A binder for this site on a Streptomyces anti-sigma factor antagonist faced a mixed chemical problem. The site's helices and loops set leucines beside threonines, amides and acids, and covering nonpolar surface can deprive neighbouring polar groups of their hydrogen bonds to water.

Target sequence: MQPALGVDVTTYDHTVVVSVSGELDTDTSPLVARATGTLDLRPGGPALVLDLAGVTFIDAGALNMLLALRHNARAHGTTLRLRAVPAQAQQLLDLTGTRHLFTYCPGPAPGPGTRV

Starting nanobody: EVQLVESGGGLVQPGGSLTLSCAASGSDFSIYIFAWYRQAPGKKRELVAGITRGGRTRYMDSVKGRFTISRDNAKNSVYLQMNSLRAEDTAVYYCAALRLVDGVVFYYWGQGTLVTVSS

Computed backbone of the complex, before any changes:
Amino acid sequence: MQPALGVDVTTYDHTVVVSVSGELDTDTSPLVARATGTLDLRPGGPALVLDLAGVTFIDAGALNMLLALRHNARAHGTTLRLRAVPAQAQQLLDLTGTRHLFTYCPGPAPGPGTRV
Amino acid sequence: EVQLVESGGGLVQPGGSLTLSCAASGSDFSIYIFAWYRQAPGKKRELVAGITRGGRTRYMDSVKGRFTISRDNAKNSVYLQMNSLRAEDTAVYYCAALRLVDGVVFYYWGQGTLVTVSS
């Protein structure tokens, strides 16, 4: 089976960046969960960054995966950070009141309409 | 479990207006966040507008200023007023109810109503 989602993992000194491209939805989000599940997350270990710049679509099932990933990172004593969150995801985070639950990477603002 | 039924779709000329309705039943209406999504032929379903339990609204840039979402808790109904319609608004429109419980978003869909904007 060939999923419509690409997942790439890049390790730096204090950060693991998981870069996601394509359509992030209920059917494809397990690929991200699987990739992050192989990481050795622990207190004092690298921070986890989920880079969504390549994501072309995101739905509510993907939001649940993000919430679960955040929970798992916290349970292992590390922090999940989000980078380049797509406009649909920003609106969904705002609408559901979950925006404040996540930590975001510094950098250029996400696309138009994603901030107050 | 909430049940959602959309209505009000149809054929309309560019520049015209249409009001979509979403009737909710089977659960307490007041605990849900509601949203309208749409799916054009060959495209993924996309968020159009949303309204929180307290009535705060959010709109995608493509519809801001033209569409208005509202909710009527007394009638257990959600509405989408669509003005200044364009051909690119042609899609099946879906009502969705969302609820965040213990860190999980529960998501319920209606069956959809077709809006065709054609000159």
């Amino acid at each position: 089976m060939q999923p419509a989602l690409g997942v790439d993992v890049t390790t730096y000194d204090h950060t693991v960046v998981v870069s996601v491209s394509g359509e992030l939805d209920t059917d494809t989000s397990p690929l991200v969960a699987r990739a992050t599940g192989t990481l050795d997350l622990r207190p004092g270990g690298p921070a986890l960054v989920l880079d969504l710049a390549g994501v072309t679509f995101i739905d509510a099932g993907a939001l649940n995966m993000l919430l679960a990933l955040r929970h798992n990172a916290r349970a292992h004593g590390t922090t999940l950070r989000l980078r380049a969150v797509p406009a649909q995801a920003q609106q969904l985070l705002d609408l559901t009141g979950t925006r404040h639950l996540f930590t975001y990477c510094p950098g250029p603002a996400p696309g138009p309409g994603t901030r107050v | 479990e909430v049940q959602l039924v959309e209505s009000g779709g149809g054929l309309v000329q560019p520049g015209g207006s249409l009001t979509l309705s979403c009737a909710a039943s089977g659960s307490d209406f007041s605990i849900y966040i509601f949203a309208w999504y749409r799916q054009a032929p060959g495209k993924k379903r996309e968020l159009v507008a949303g309204i929180t339990r307290g009535g705060r609204t959010r709109y995608m840039d493509s519809v801001k200023g033209r569409f208005t979402i509202s909710r009527d808790n007394a009638k257990n109904s959600v509405y989408l007023q669509m003005n200044s319609l364009r051909a690119e608004d042609t899609a099946v429109y879906y009502c969705a109810a969302l609820r965040l419980v213990d860190g999980v978003v529960f998501y319920y869909w209606g069956q959809g109503t077709l809006v065709t904007v054609s000159s």

All structures and binding outcomes here were computed predictions, not measurements. Residues were numbered sequentially along each chain, not by an antibody scheme. Each step modified the parent, the best design up to that point.

## Step 1: Ile33 and Tyr59

The first substitutions were p.Ile33Leu and p.Tyr59Ser. In the binder's CDR1, Ile33 had rested against target Leu95 and Thr96, while Tyr59 in CDR2 made a backbone hydrogen bond to target Gln91. Against the parent, the pair was predicted to give a poorer binder and was dropped. Leu33 kept its neighbours, but Ser59 only grazed Gln91, so the lost bond may have mattered.

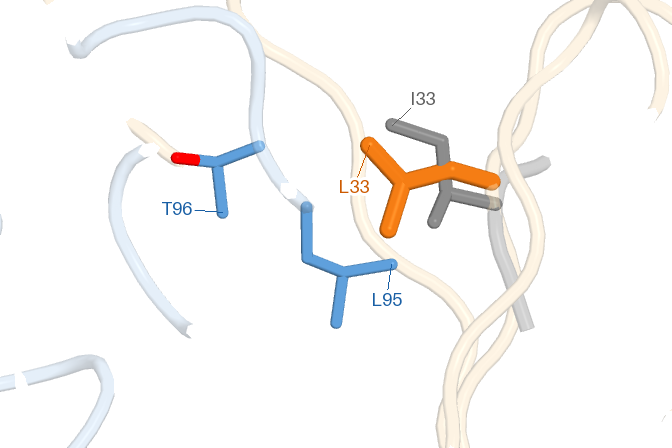
Binder p.Ile33Leu beside target Leu95 and Thr96, with the old side chain gray, the new one orange and target residues blue. Here and below, any dashes link polar atoms that lie close in one sampled model; only those that persist from model to model count as bonds in the text.

## Step 2: Ile33 and Gly50

Next, p.Ile33Leu came with p.Gly50Val, at a CDR2 glycine that had brushed target Leu95. Together they were a large setback for predicted binding, and the nanobody could not be placed reliably. Valine perhaps crowded a spot suited to glycine, though it was not tested alone.

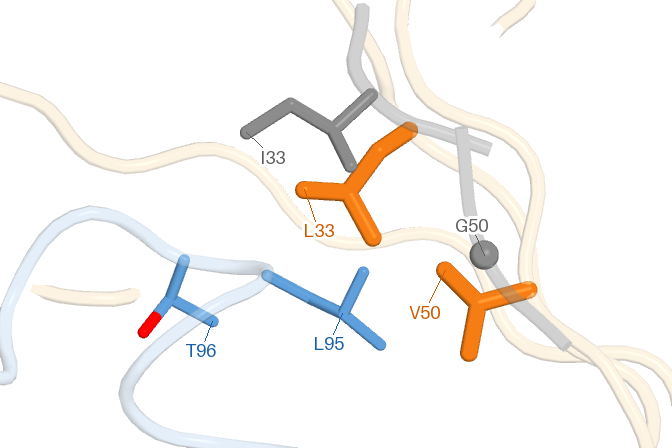
Binder p.Ile33Leu and p.Gly50Val near target Leu95 and Thr96.

## Step 3: Gly50 and Ile51

Both p.Gly50Asp and p.Ile51Thr replaced residues in light contact with target Leu95. Following them, the modelled complex showed severely impaired binding, with no dependable arrangement. A charge beside leucine, or again a lack of room at position 50, could have been responsible.

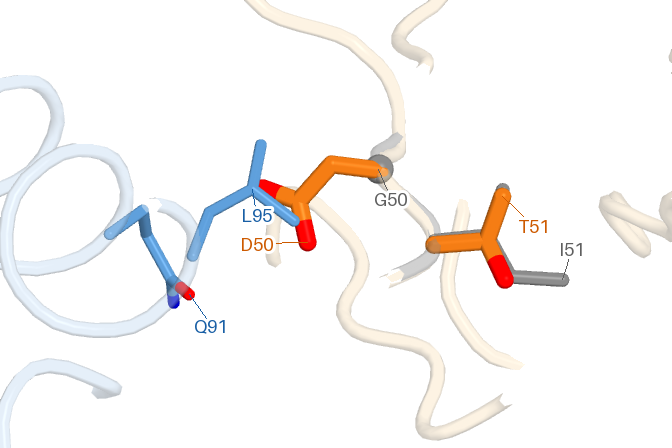
Binder p.Gly50Asp and p.Ile51Thr, overlaid on the parent's pose, near target Gln91 and Leu95.

## Step 4: Ile33 and Asp102

This step paired p.Ile33Thr, facing target Leu95 and Thr96, with p.Asp102Glu, at a CDR3 position lacking persistent contact. Carrying both, the binder was about unchanged in predicted binding, so the parent stayed. Thr33 retained only Leu95, and Glu102 found no partner. Binder Leu47 and Arg58 gained Leu95 while Met60 left target Gln88 and Gln91, possibly an even trade.

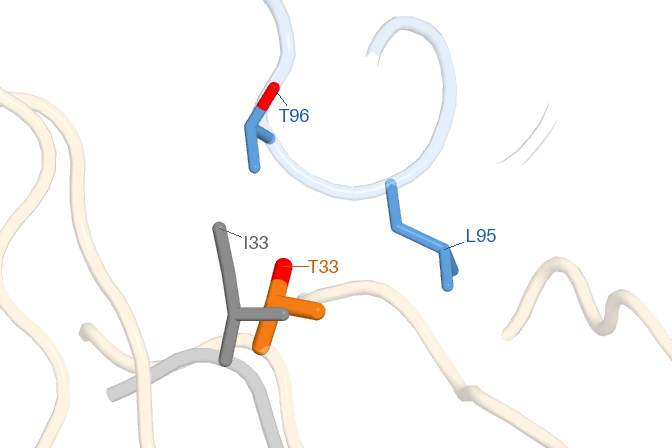
Binder p.Ile33Thr beside target Leu95 and Thr96.

## Step 5: Arg53 and Val105

Here p.Arg53Pro and p.Val105Ile were examined. Arg53 in CDR2 had no lasting partner, whereas Val105 in CDR3 met target Leu63 and made a backbone hydrogen bond to Asn64. Predicted binding was enhanced, and this variant became the parent. Ile105 kept those interactions and added packing against target Asn64, Leu67 and Thr96. Pro53 remained unengaged, and binder Arg58 reached target Leu95. Isoleucine's extra carbon plausibly filled nonpolar space, although proline could have helped indirectly.

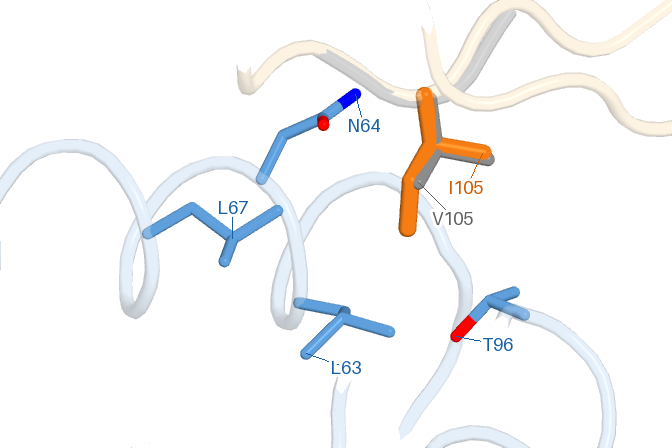
Binder p.Val105Ile among target Leu63, Asn64, Leu67 and Thr96.

## Step 6: Tyr59 and Leu100

With p.Tyr59Asn and p.Leu100Lys, the changes fell on the partners of target Gln91 and Thr98, respectively. They were predicted to leave a poorer binder than the parent. Lys100 still met Thr98, but Asn59 lost steady contact. As in step 1, shortening residue 59 may have unsettled its backbone bond.

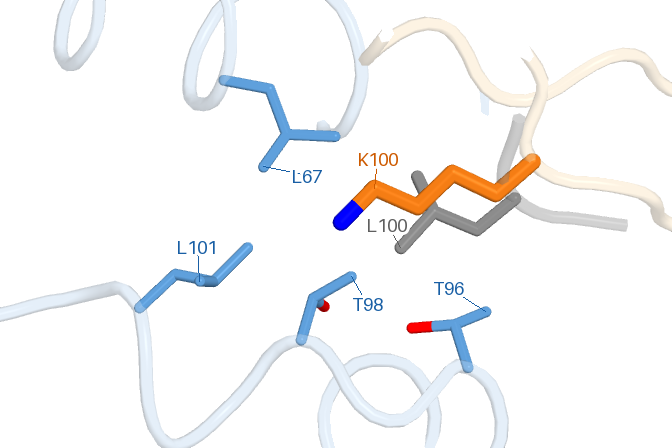
Binder p.Leu100Lys near target Leu67, Thr96, Thr98 and Leu101.

## Step 7: Leu98

The lone substitution p.Leu98Phe enlarged a CDR3 residue that had skimmed target Leu92 and Thr96. In this binder, it was a setback for computed binding. The ring lay against target Ala60, a contact that did not explain the decline.

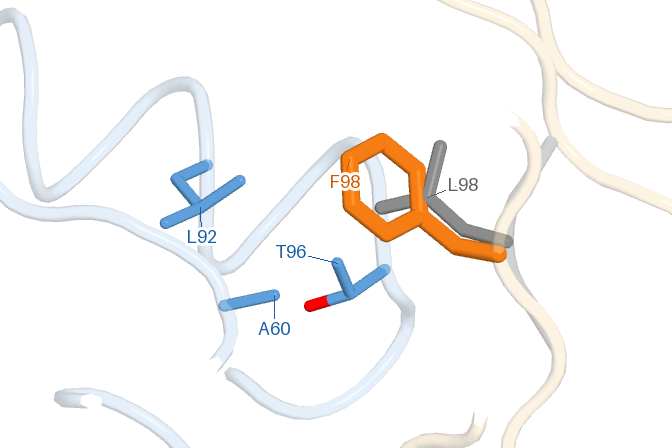
Binder p.Leu98Phe near target Ala60, Leu92 and Thr96.

## Step 8: Ile51

In CDR2, p.Ile51Pro altered a residue at the fringe of target Leu95. Afterwards, the complex showed impaired predicted binding. Binder Pro51, Ala35 and Tyr37 now met Leu95, and Pro53 met target Asp94, but Ile33 lost Leu95 and Thr96, and Arg58 lost Leu95. Proline's constrained backbone may have rearranged this patch unfavourably.

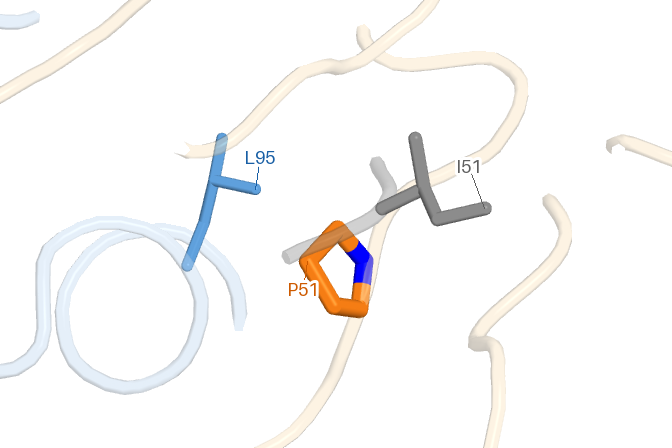
Binder p.Ile51Pro beside target Leu95.

## Step 9: Leu98 and Asp102

Then p.Leu98Met, at the edge of target Leu92 and Thr96, accompanied p.Asp102Glu, at the unengaged aspartate. Relative to the parent, the binder was essentially unchanged in expected binding, and neither substitution was kept. Met98 only grazed target Ala60, Leu92, Leu95 and Thr96, probably too lightly to help. Glu102 stayed free, and binder Arg58 slipped off Leu95.

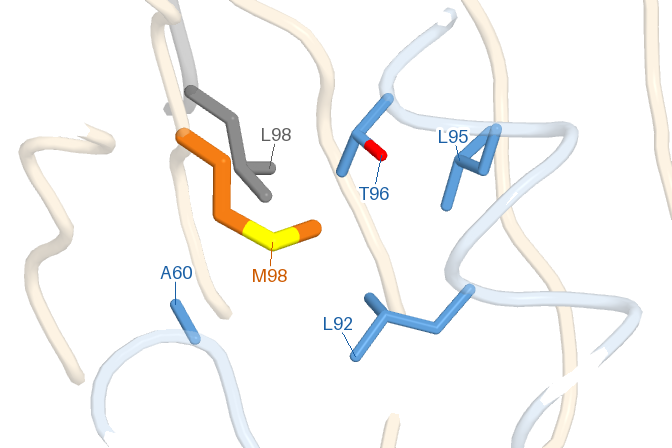
Binder p.Leu98Met near target Ala60, Leu92, Leu95 and Thr96.

## Step 10: Ile33

Now p.Ile33Thr was examined alone, replacing the isoleucine against target Leu95 and Thr96. Modelled binding was enhanced, giving a new parent. Thr33 stayed against Leu95 and hydrogen-bonded to its backbone, while binder Ile105 gained target Thr98. Threonine offers both a methyl and a hydroxyl, and the new bond, absent in step 4, likely contributed.

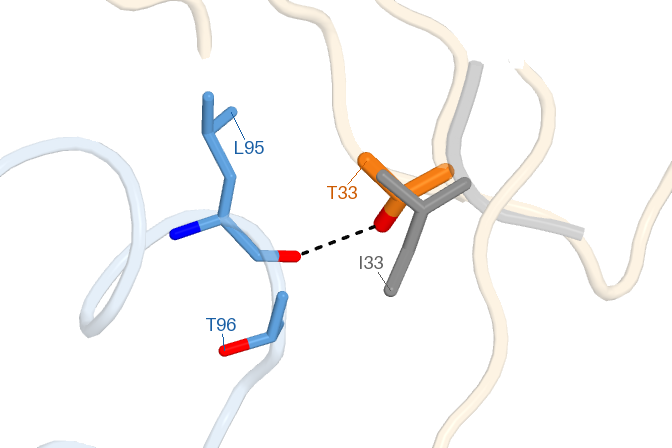
Binder p.Ile33Thr with target Leu95 and Thr96.

## Step 11: Ile105

The substitution p.Ile105His changed the residue nestled among target Leu63, Leu67, Thr96 and Thr98 and bonded to Asn64. It was predicted to leave a far poorer binder, with no trustworthy placement. A flat, polar ring presumably fitted badly where an aliphatic chain had met leucines.

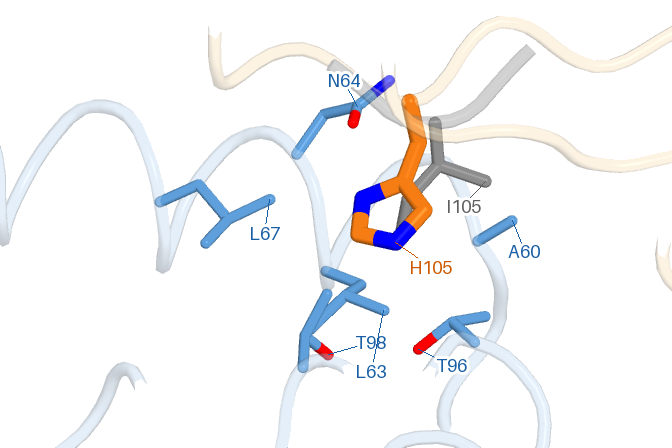
Binder p.Ile105His among target Leu63, Asn64, Leu67, Thr96 and Thr98.

## Step 12: Leu98 and Leu100

Before p.Leu98Glu and p.Leu100Ile, binder Leu98 had lightly touched target Ala60 and Thr96, and Leu100 had leaned on target Thr98. The pair was a major setback for predicted binding, leaving the complex's geometry uncertain. Burying glutamate's charge was a plausible cost, but isoleucine's branching could also have contributed.

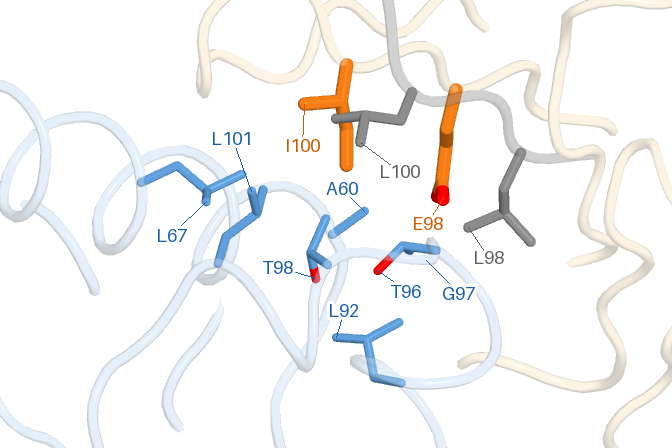
Binder p.Leu98Glu and p.Leu100Ile near target Ala60, Leu92, Thr96 and Thr98.

## Step 13: Leu100 and Val104

In CDR3, p.Leu100Val shortened the partner of target Thr98, and p.Val104Trp enlarged a residue just reaching target Asn64. Following these, the complex showed greatly impaired computed binding. Yet Val100 contacted target Thr96 and Thr98, and Trp104 contacted Asn64 and Ala68. These added contacts offered no explanation for the loss.

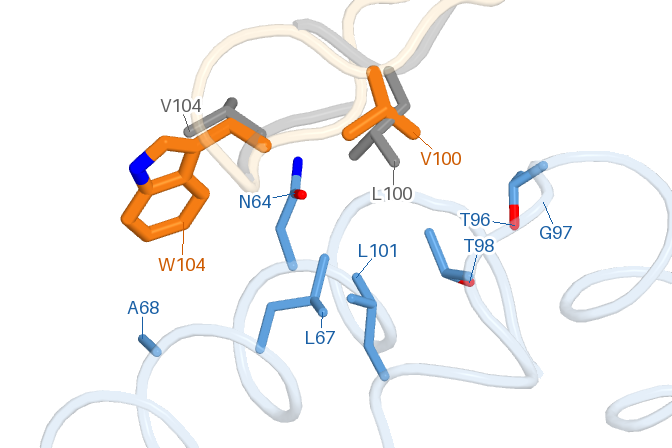
Binder p.Leu100Val and p.Val104Trp near target Asn64, Ala68, Thr96 and Thr98.

## Step 14: Arg58 and Ile105

This step combined p.Arg58Gln with the reversion p.Ile105Val, beside target Leu63 and Leu67. Arg58 had lain along target Gln91, Asp94 and Leu95, forming a salt bridge with Asp94. Carrying both, the binder was impaired in predicted binding. Gln58 kept Gln91 and hydrogen-bonded to Asp94, while Val105 lost target Leu67 and Thr98. Either the missing charge pair or the reduced packing could have accounted for this.

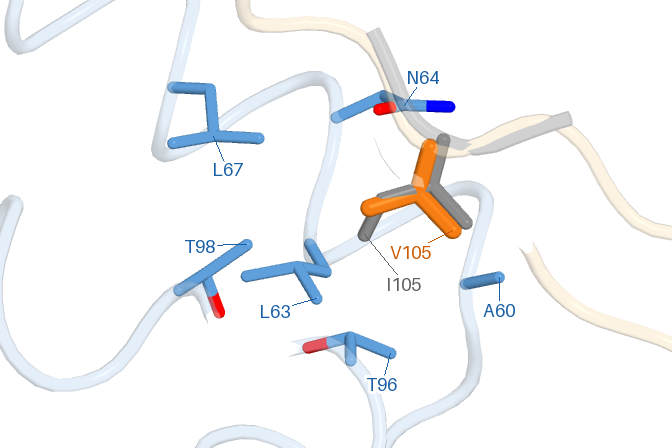
Binder p.Ile105Val among target Leu63, Asn64, Leu67, Thr96 and Thr98.

## Step 15: Thr52 and Leu100

Here p.Thr52Val and p.Leu100Phe were examined, at residues touching target Leu95 and Thr98, respectively. Predicted binding was largely unaffected, and the parent remained. Val52 kept Leu95, and Phe100 added target Leu67 and Leu101. Binder Met60 regained target Gln88 and Gln91, but Tyr59 lost its backbone bond, perhaps offsetting the gains.

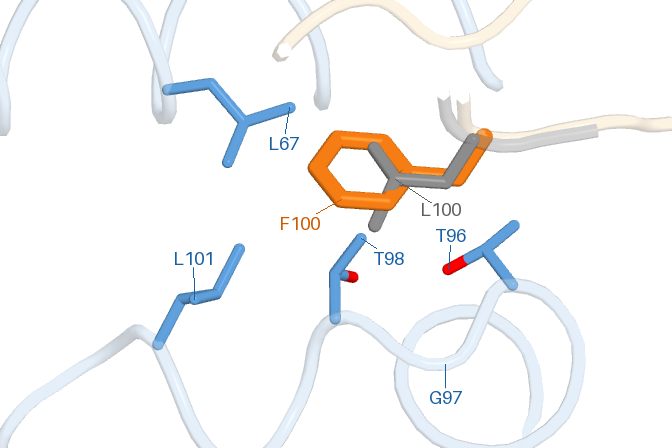
Binder p.Leu100Phe near target Leu67, Thr98 and Leu101.

## Step 16: Leu98 and Val104

The substitution p.Leu98Phe returned alongside p.Val104His. Leu98 had made glancing contact with target Ala60 and Thr96, as had Val104 with Asn64. Against the parent, the pair was predicted to give a better binder and was kept. Phe98 settled against target Ala60, Leu92 and Thr96, and His104 against Asn64. Since phenylalanine alone had fared worse in step 7, the gain may have depended on His104 or the inherited Thr33.

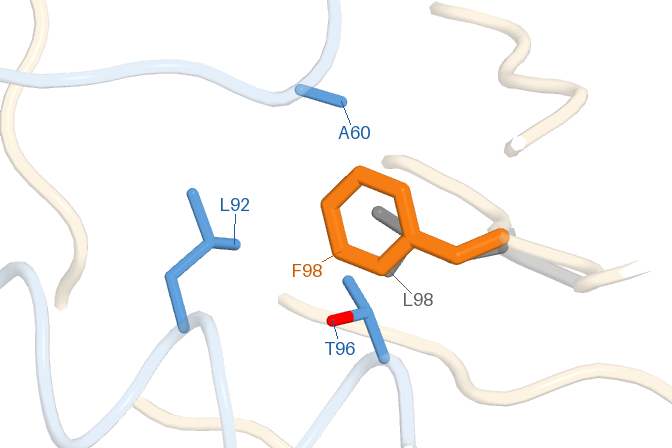
Binder p.Leu98Phe with target Ala60, Leu92 and Thr96.

## The resulting design

The best design came from step 16 and carried p.Ile33Thr, p.Arg53Pro, p.Leu98Phe, p.Val104His and p.Val105Ile. It was predicted to bind far better than the start, through a confidently modelled interface.

Final sequence: EVQLVESGGGLVQPGGSLTLSCAASGSDFSIYTFAWYRQAPGKKRELVAGITPGGRTRYMDSVKGRFTISRDNAKNSVYLQMNSLRAEDTAVYYCAAFRLVDGHIFYYWGQGTLVTVSS

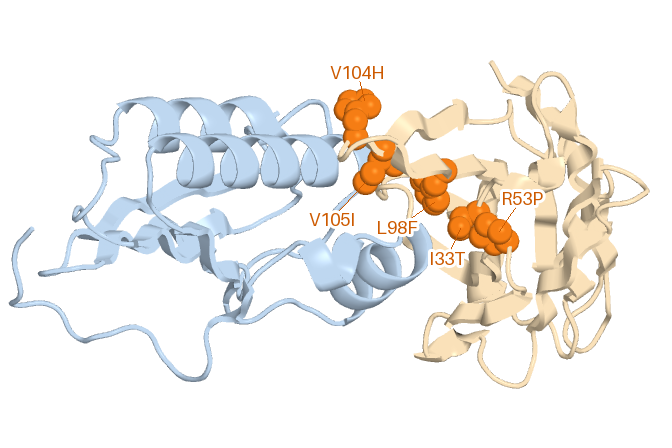
The whole final complex, with the target pale blue, the binder pale orange and side chains differing from the start as orange spheres.

Around target Leu95, the predictions favoured a threonine at binder position 33 bonding to the backbone, with Leu47 and Thr52 packed alongside. They also favoured keeping positively charged Arg58 opposite target Asp94, and Tyr59 with its backbone bond to Gln91. Framework Lys44 supplied another salt bridge, to target Asp25, but was never varied.

In CDR3, they favoured aliphatic Ile105 against target Leu63 and Leu67, its backbone bonded to Asn64. Aromatic Phe98 was favoured in company with His104 and Thr33. Position 100 accommodated leucine or phenylalanine, and the untested Tyr107 hydrogen-bonded to target Thr26.

The predictions argued against histidine at binder position 105 and proline at 51. Less certainly, because these came in pairs, they disfavoured replacing Gly50, shortening Tyr59, neutralising Arg58, or introducing glutamate at 98, tryptophan at 104, or lysine or a beta-branched residue at 100.